Engineer: A serine at the start of a helix, where carrier domains typically bear their phosphopantetheine arm, marks this site on a carrier domain-containing protein from Cyanophyceae.

The target sequence is: MTQLFEDNKSSEQSEQFTALKISTWLVSYMSDLLEIEPDEVDVETTFARFGLDSSAAVILTGDLGTWLGKEIEPTVMYDYPTIAKLAEYVAEES

The starting design, a 75-residue minibinder, is: PPPLSPEELRRQMREAMRDLYLVVVAFRHAESPEEVDEVFRSFDEAMEKYRYHEEARDAIEKVREYLLAELARRQ

Computed backbone of the complex, before any changes:
Amino acid sequence: MTQLFEDNKSSEQSEQFTALKISTWLVSYMSDLLEIEPDEVDVETTFARFGLDSSAAVILTGDLGTWLGKEIEPTVMYDYPTIAKLAEYVAEES
Amino acid sequence: PPPLSPEELRRQMREAMRDLYLVVVAFRHAESPEEVDEVFRSFDEAMEKYRYHEEARDAIEKVREYLLAELARRQ
């Protein structure tokens, strides 16, 4: 009954903007912006807690919108104030 | 000039954030020197529009400096 099993489910259609892709992008963005390691970027920490001011929010949403090819209102970061929440929201709005 | 009320300060700050967002998007799509010039002229217009709003003006200056640094990297 026991079966040794290699699960090789990798790579594939990731050409769409999933919440995971968006979260990964945001982690990399915050890592570069804050000059910390990506694994130190907690996706549940609020942008305010990271110390992002209004200019950073504008720049981030502008860059995110350009990458996605869609308009992202900068004030959505107040409604979805963490990487995890913002990524889910943006993925659903596609 | 009279000071802005707290409500007007909040309203203008949200408006400034949207104006600046559009400037950043325009910069990312700008490919010719003329398009880049238009982006940087829009900062002058924004500084005049928000001349009595110190937080908005600070955000405008920070975004402008960020885009200048990005422009320098395009060499």

Analyst: The binder meets the site with its first and third helices. All structures and changes in binding here are computed predictions, with no laboratory measurement behind them.

Engineer: Take Y21T/Y66M. Binder Y21, on helix 1, lies against target T61, G62, E71, I72 and P74 and hydrogen-bonds to the I72 backbone. Binder Y66, on helix 3, touches target I59.

Analyst: This mutant is expected to be a much weaker binder than the start. T21 reaches only P74, while M66 still meets I59. Binder V63 gains target V58, and binder A59 loses target S55. Losing the long reach of Y21 probably hurts, though either substitution could contribute.

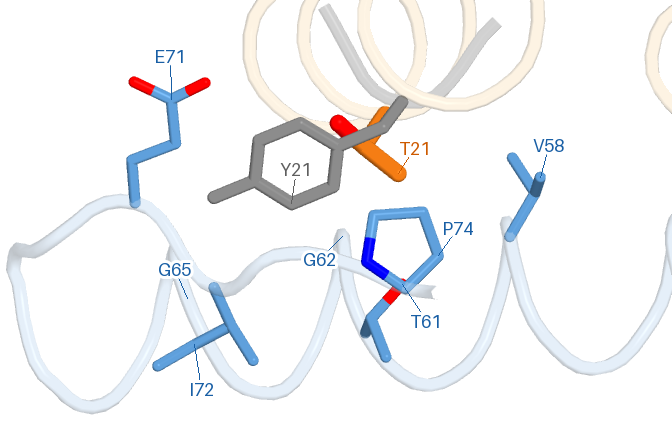
Y21T beside target T61, G62, E71, I72 and P74, with the old side chain gray, the new one orange and target residues blue. Dashes in these pictures mark polar contacts in a single prediction; the text goes by what most predictions agree on, which may be fewer bonds.

Engineer: What about K62Q? On helix 3, binder K62 forms a salt bridge with target D53 and rests against S55.

Analyst: A weaker binder is expected. Q62 stays against S55 and hydrogen-bonds to it, but a neutral amide apparently cannot make up for the lost charge pair.

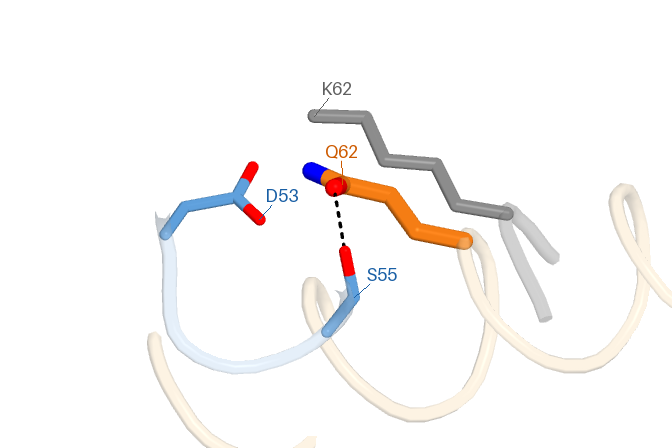
K62Q with target D53 and S55.

Engineer: Binder R28, on helix 1, makes a salt bridge with target D63 and touches T66. How does R28D fare?

Analyst: It is expected to be a far weaker binder, and no reliable bound arrangement emerges. The likely trouble is a negative charge facing D63 where a positive one used to be.

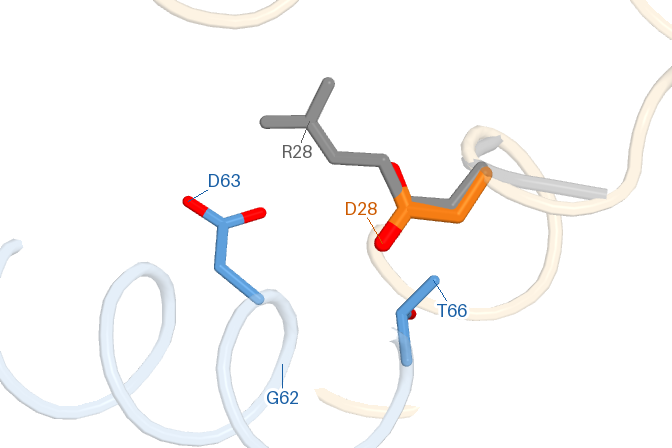
R28D laid onto the starting design's pose, near target G62, D63 and T66.

Engineer: And V24Q/K62T? Binder V24 sits on helix 1 against target G62, and K62 has its contacts with target D53 and S55.

Analyst: The prediction is a much weaker binder, too uncertainly placed to assign contacts. Threonine cannot form the salt bridge, and glutamine may fit poorly over the glycine, but their effects cannot be separated.

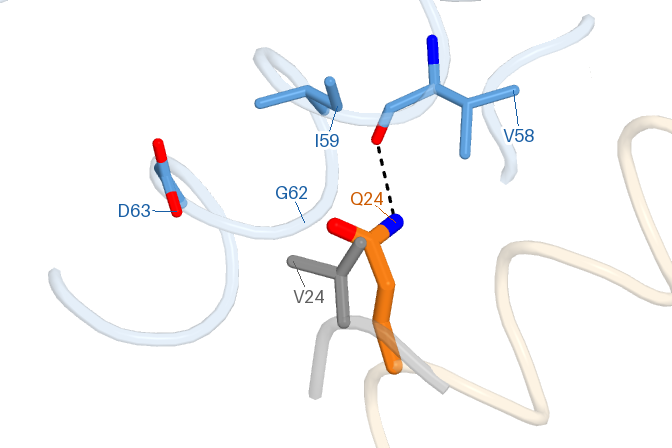
V24Q among target V58, I59, G62 and D63.

Engineer: Consider M17T/R28Y. Binder M17, on helix 1, nestles among target S54, V58, P74 and Y78, while R28 pairs with target D63 and touches T66.

Analyst: This pair is expected to bind far more weakly, with no dependable placement. Threonine is probably too short for that largely nonpolar patch, and tyrosine lacks arginine's charge. Either could account for the drop.

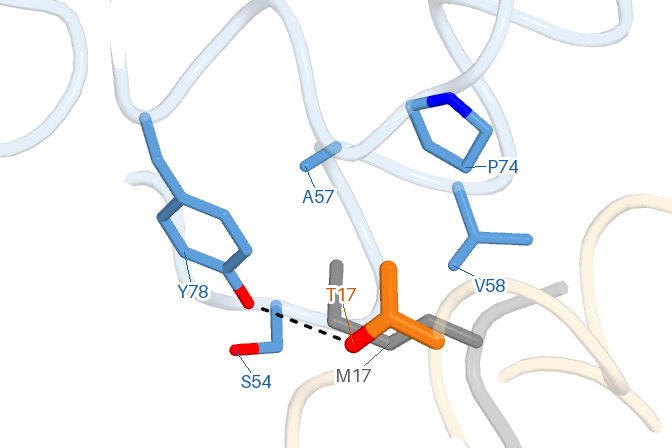
M17T with target S54, V58, P74 and Y78.

Engineer: What if K62I replaces the binder lysine beside target D53 and S55?

Analyst: Expect a much weaker binder, whose position on the target is unresolved. Isoleucine offers neither lysine's charge nor glutamine's hydrogen bonding, which may be why it does worse than both at this polar spot.

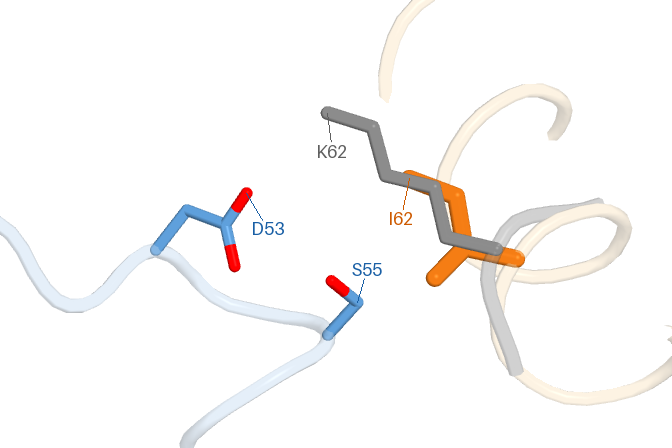
K62I with target D53 and S55.

Engineer: Binder A59, on helix 3, touches target S55. What does A59R do?

Analyst: It gives what is predicted to be a far weaker binder. There are no trustworthy contacts to explain it, though a long, charged side chain may be hard to accommodate at the start of the target's helix.

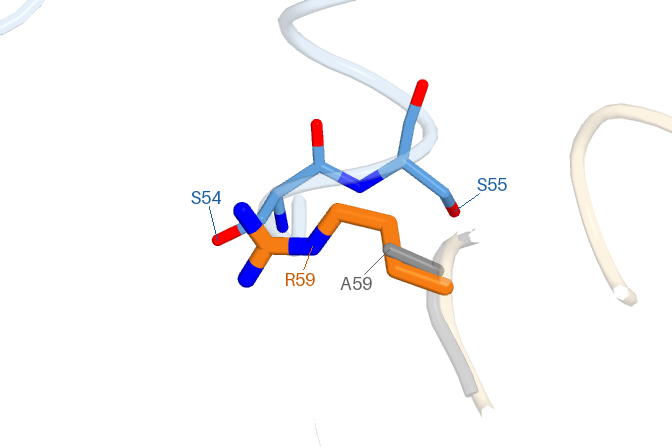
A59R laid onto the starting design's pose, beside target S54 and S55.

Engineer: How about Y21N/Y66L? These are again the binder tyrosine that hydrogen-bonds to target I72 and the one resting on target I59.

Analyst: The mutant is expected to be a weaker binder. N21 hydrogen-bonds to target T61 and the V58 backbone and touches P74. L66 keeps I59, while binder A59 loses target S55. The new hydrogen bonds may only partly replace the ring's broad contact.

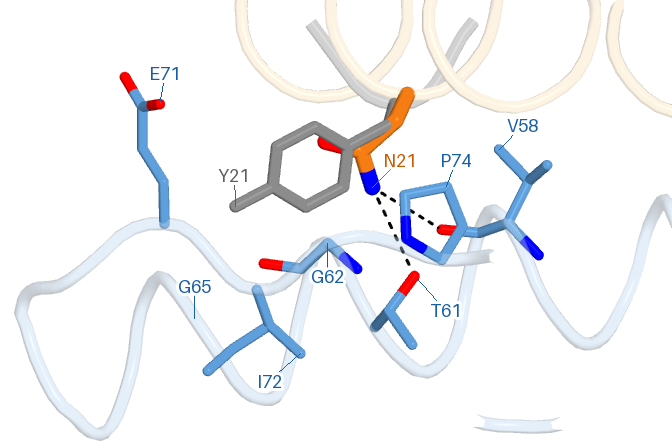
Y21N with target V58, T61, I72 and P74.

Engineer: And Y66L alone, changing just the binder residue over target I59?

Analyst: Far weaker binding is expected, without a credible bound structure. That suggests the tyrosine matters more than its modest contact implies. The contacts do not explain why the loss is milder when Y21N accompanies it.

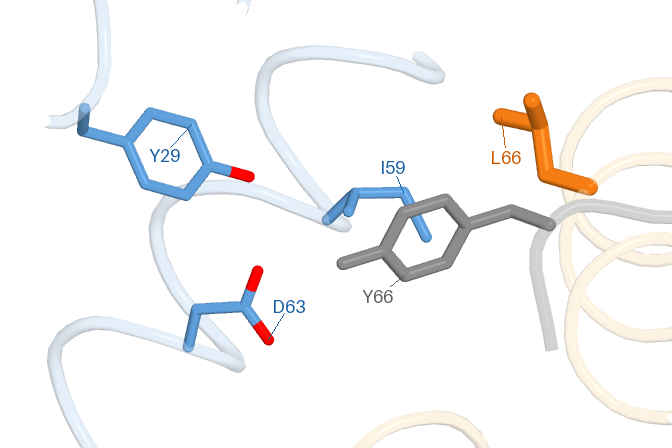
Y66L near target Y29, I59 and D63.

Engineer: The start is still the current lead, then. What about R14F, on helix 1, where the binder's arginine touches target T75?

Analyst: This one is expected to be a stronger binder, and it becomes the current lead. F14 keeps T75 and also reaches target Y78, so the ring plausibly extends the nonpolar contact around binder M17.

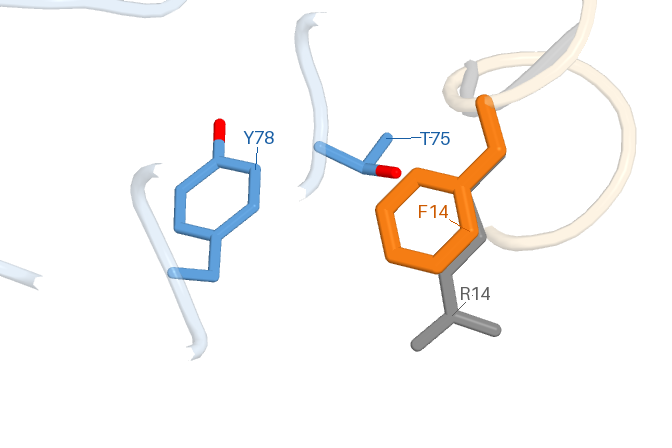
R14F with target T75 and Y78.

Engineer: Add H29S/A59L to that. Binder H29, on helix 1, only grazes target T66, and A59 touches target S55.

Analyst: A stronger binder is predicted, and both substitutions carry forward. S29 has no consistent target contact, L59 covers target S54 as well as S55, and binder L20 loses target V58. Leucine may add useful surface without the length and charge of arginine, but the gain belongs to the pair.

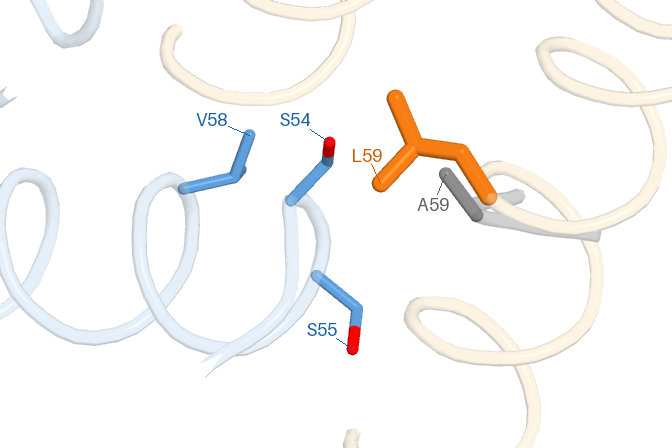
A59L beside target S54, S55 and V58.

Engineer: What happens with F14R/L22D? Binder F14 lies against target T75 and Y78, while L22, also on helix 1, has no lasting contact with the target.

Analyst: The mutant is expected to be a stronger binder than the current lead and replaces it. The restored R14 touches only T75, and D22 sits near target E71, a like charge. These contacts do not explain the gain, and neither substitution can take the credit alone.

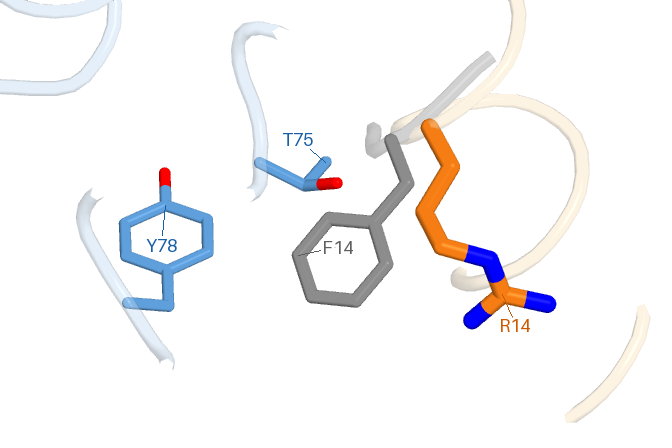
F14R with target T75 and Y78.

Engineer: In this lead, binder V63 on helix 3 touches target S55. How does V63F compare?

Analyst: It is expected to bind much more weakly, and its placement is uncertain. A phenyl ring may be too bulky where the helices approach each other.

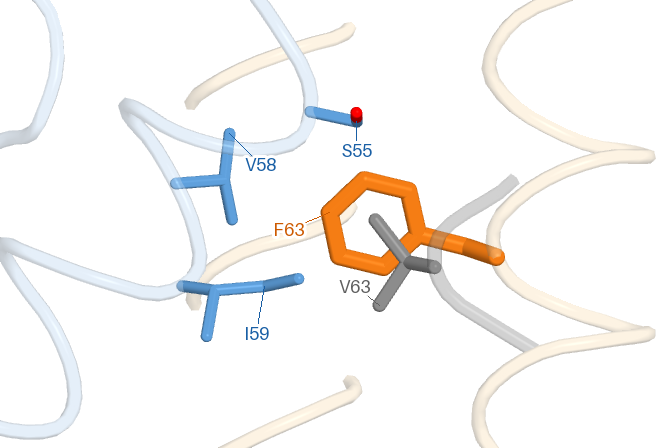
V63F near target S55, V58 and I59.

Engineer: And M17P, at the binder methionine among target S54, V58, P74 and Y78?

Analyst: A far weaker binder is the expectation. P17 retains only P74. Proline lacks the reach to cover the patch and, having no backbone amide hydrogen, may also disturb helix 1.

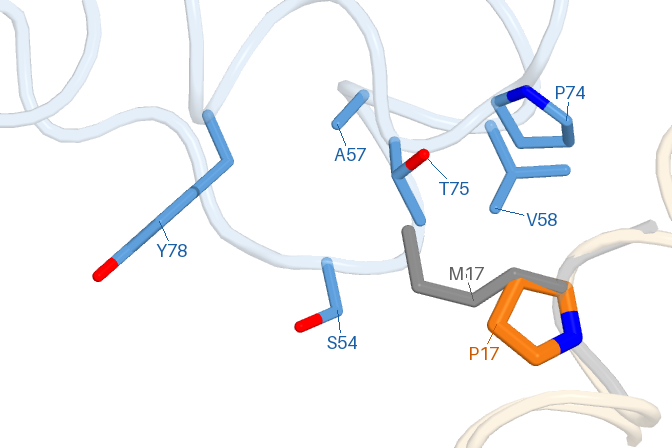
M17P with target S54, V58, P74 and Y78.

Engineer: Its neighbor on the binder, R18, rests against target E73 and P74. What does R18P give?

Analyst: That mutant is expected to be a much weaker binder, with no settled position on the target. Proline may distort the helix, and it removes a positive charge near E73, so the cause could be backbone, side chain or both.

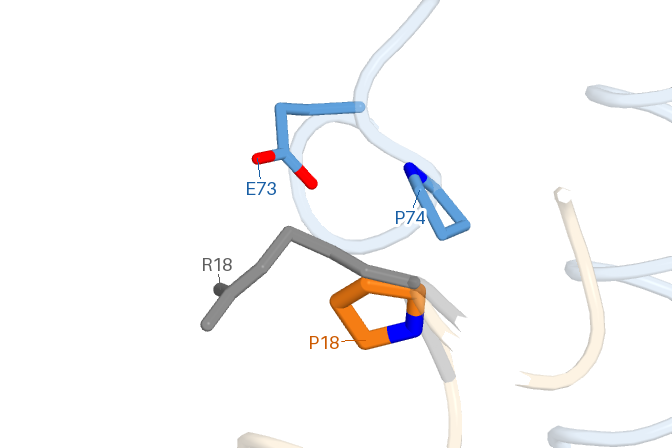
R18P beside target E73 and P74.

Engineer: What about M17L/R28W? Binder M17 spans target S54, V58, P74 and Y78, and R28 holds its salt bridge with target D63.

Analyst: Predicted binding is far weaker, and the modelled complex is too doubtful to read contacts from. Tryptophan cannot supply the charge pair, and branched leucine may fit less well than flexible methionine. Whether leucine alone would be tolerated remains open.

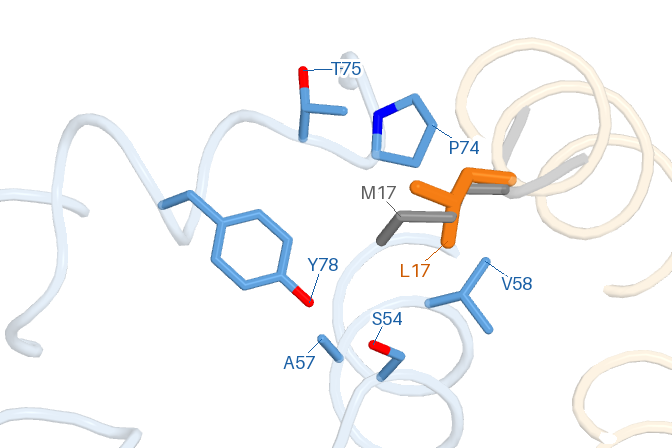
M17L with target S54, V58, P74 and Y78.

Engineer: Which design comes out best overall?

Analyst: The current lead, which differs from the start by L22D/H29S/A59L, with arginine back at position 14. It is expected to be a much stronger binder than the start, and its interface is predicted with confidence.

Its sequence is: PPPLSPEELRRQMREAMRDLYDVVVAFRSAESPEEVDEVFRSFDEAMEKYRYHEEARDLIEKVREYLLAELARRQ

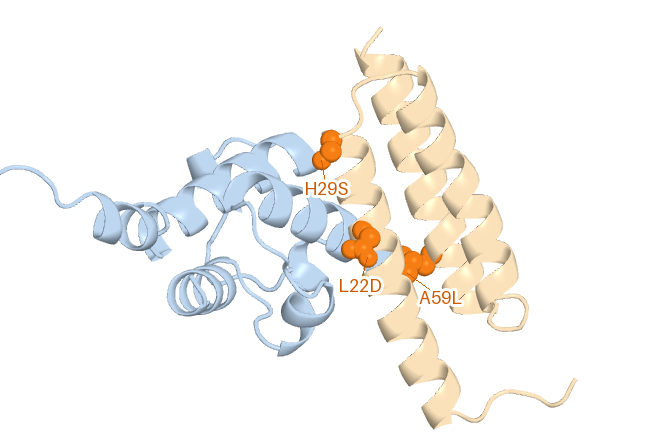
The whole final complex, with the target pale blue, the binder pale orange and the side chains that differ from the start as orange spheres.

Engineer: So what does this target want from a binder?

Analyst: The predictions favor close packing flanked by positive charges. On helix 1, that means a long, nonpolar M17 against target V58, P74 and Y78, and an aromatic Y21, which in the best design hydrogen-bonds to the backbone of target K70 and I72. The binder's compact V24 and V25 cover target G62, and its R18 lies along target E73 and P74. At the flanks, binder R28 pairs with target D63, and binder K62 with target D53.

On helix 3, they favor a small V63 at target S55 and a tyrosine at 66 over target I59. Leucine at 59 appears to suit target S54 and S55, although its support, like that for binder D22 and S29, comes only from paired substitutions. Binder position 14 accepts arginine or phenylalanine.

The predictions argue against removing either salt bridge, shrinking the tyrosines, placing arginine at 59 or a bulky ring at 63, and putting proline into the contact stretch of helix 1.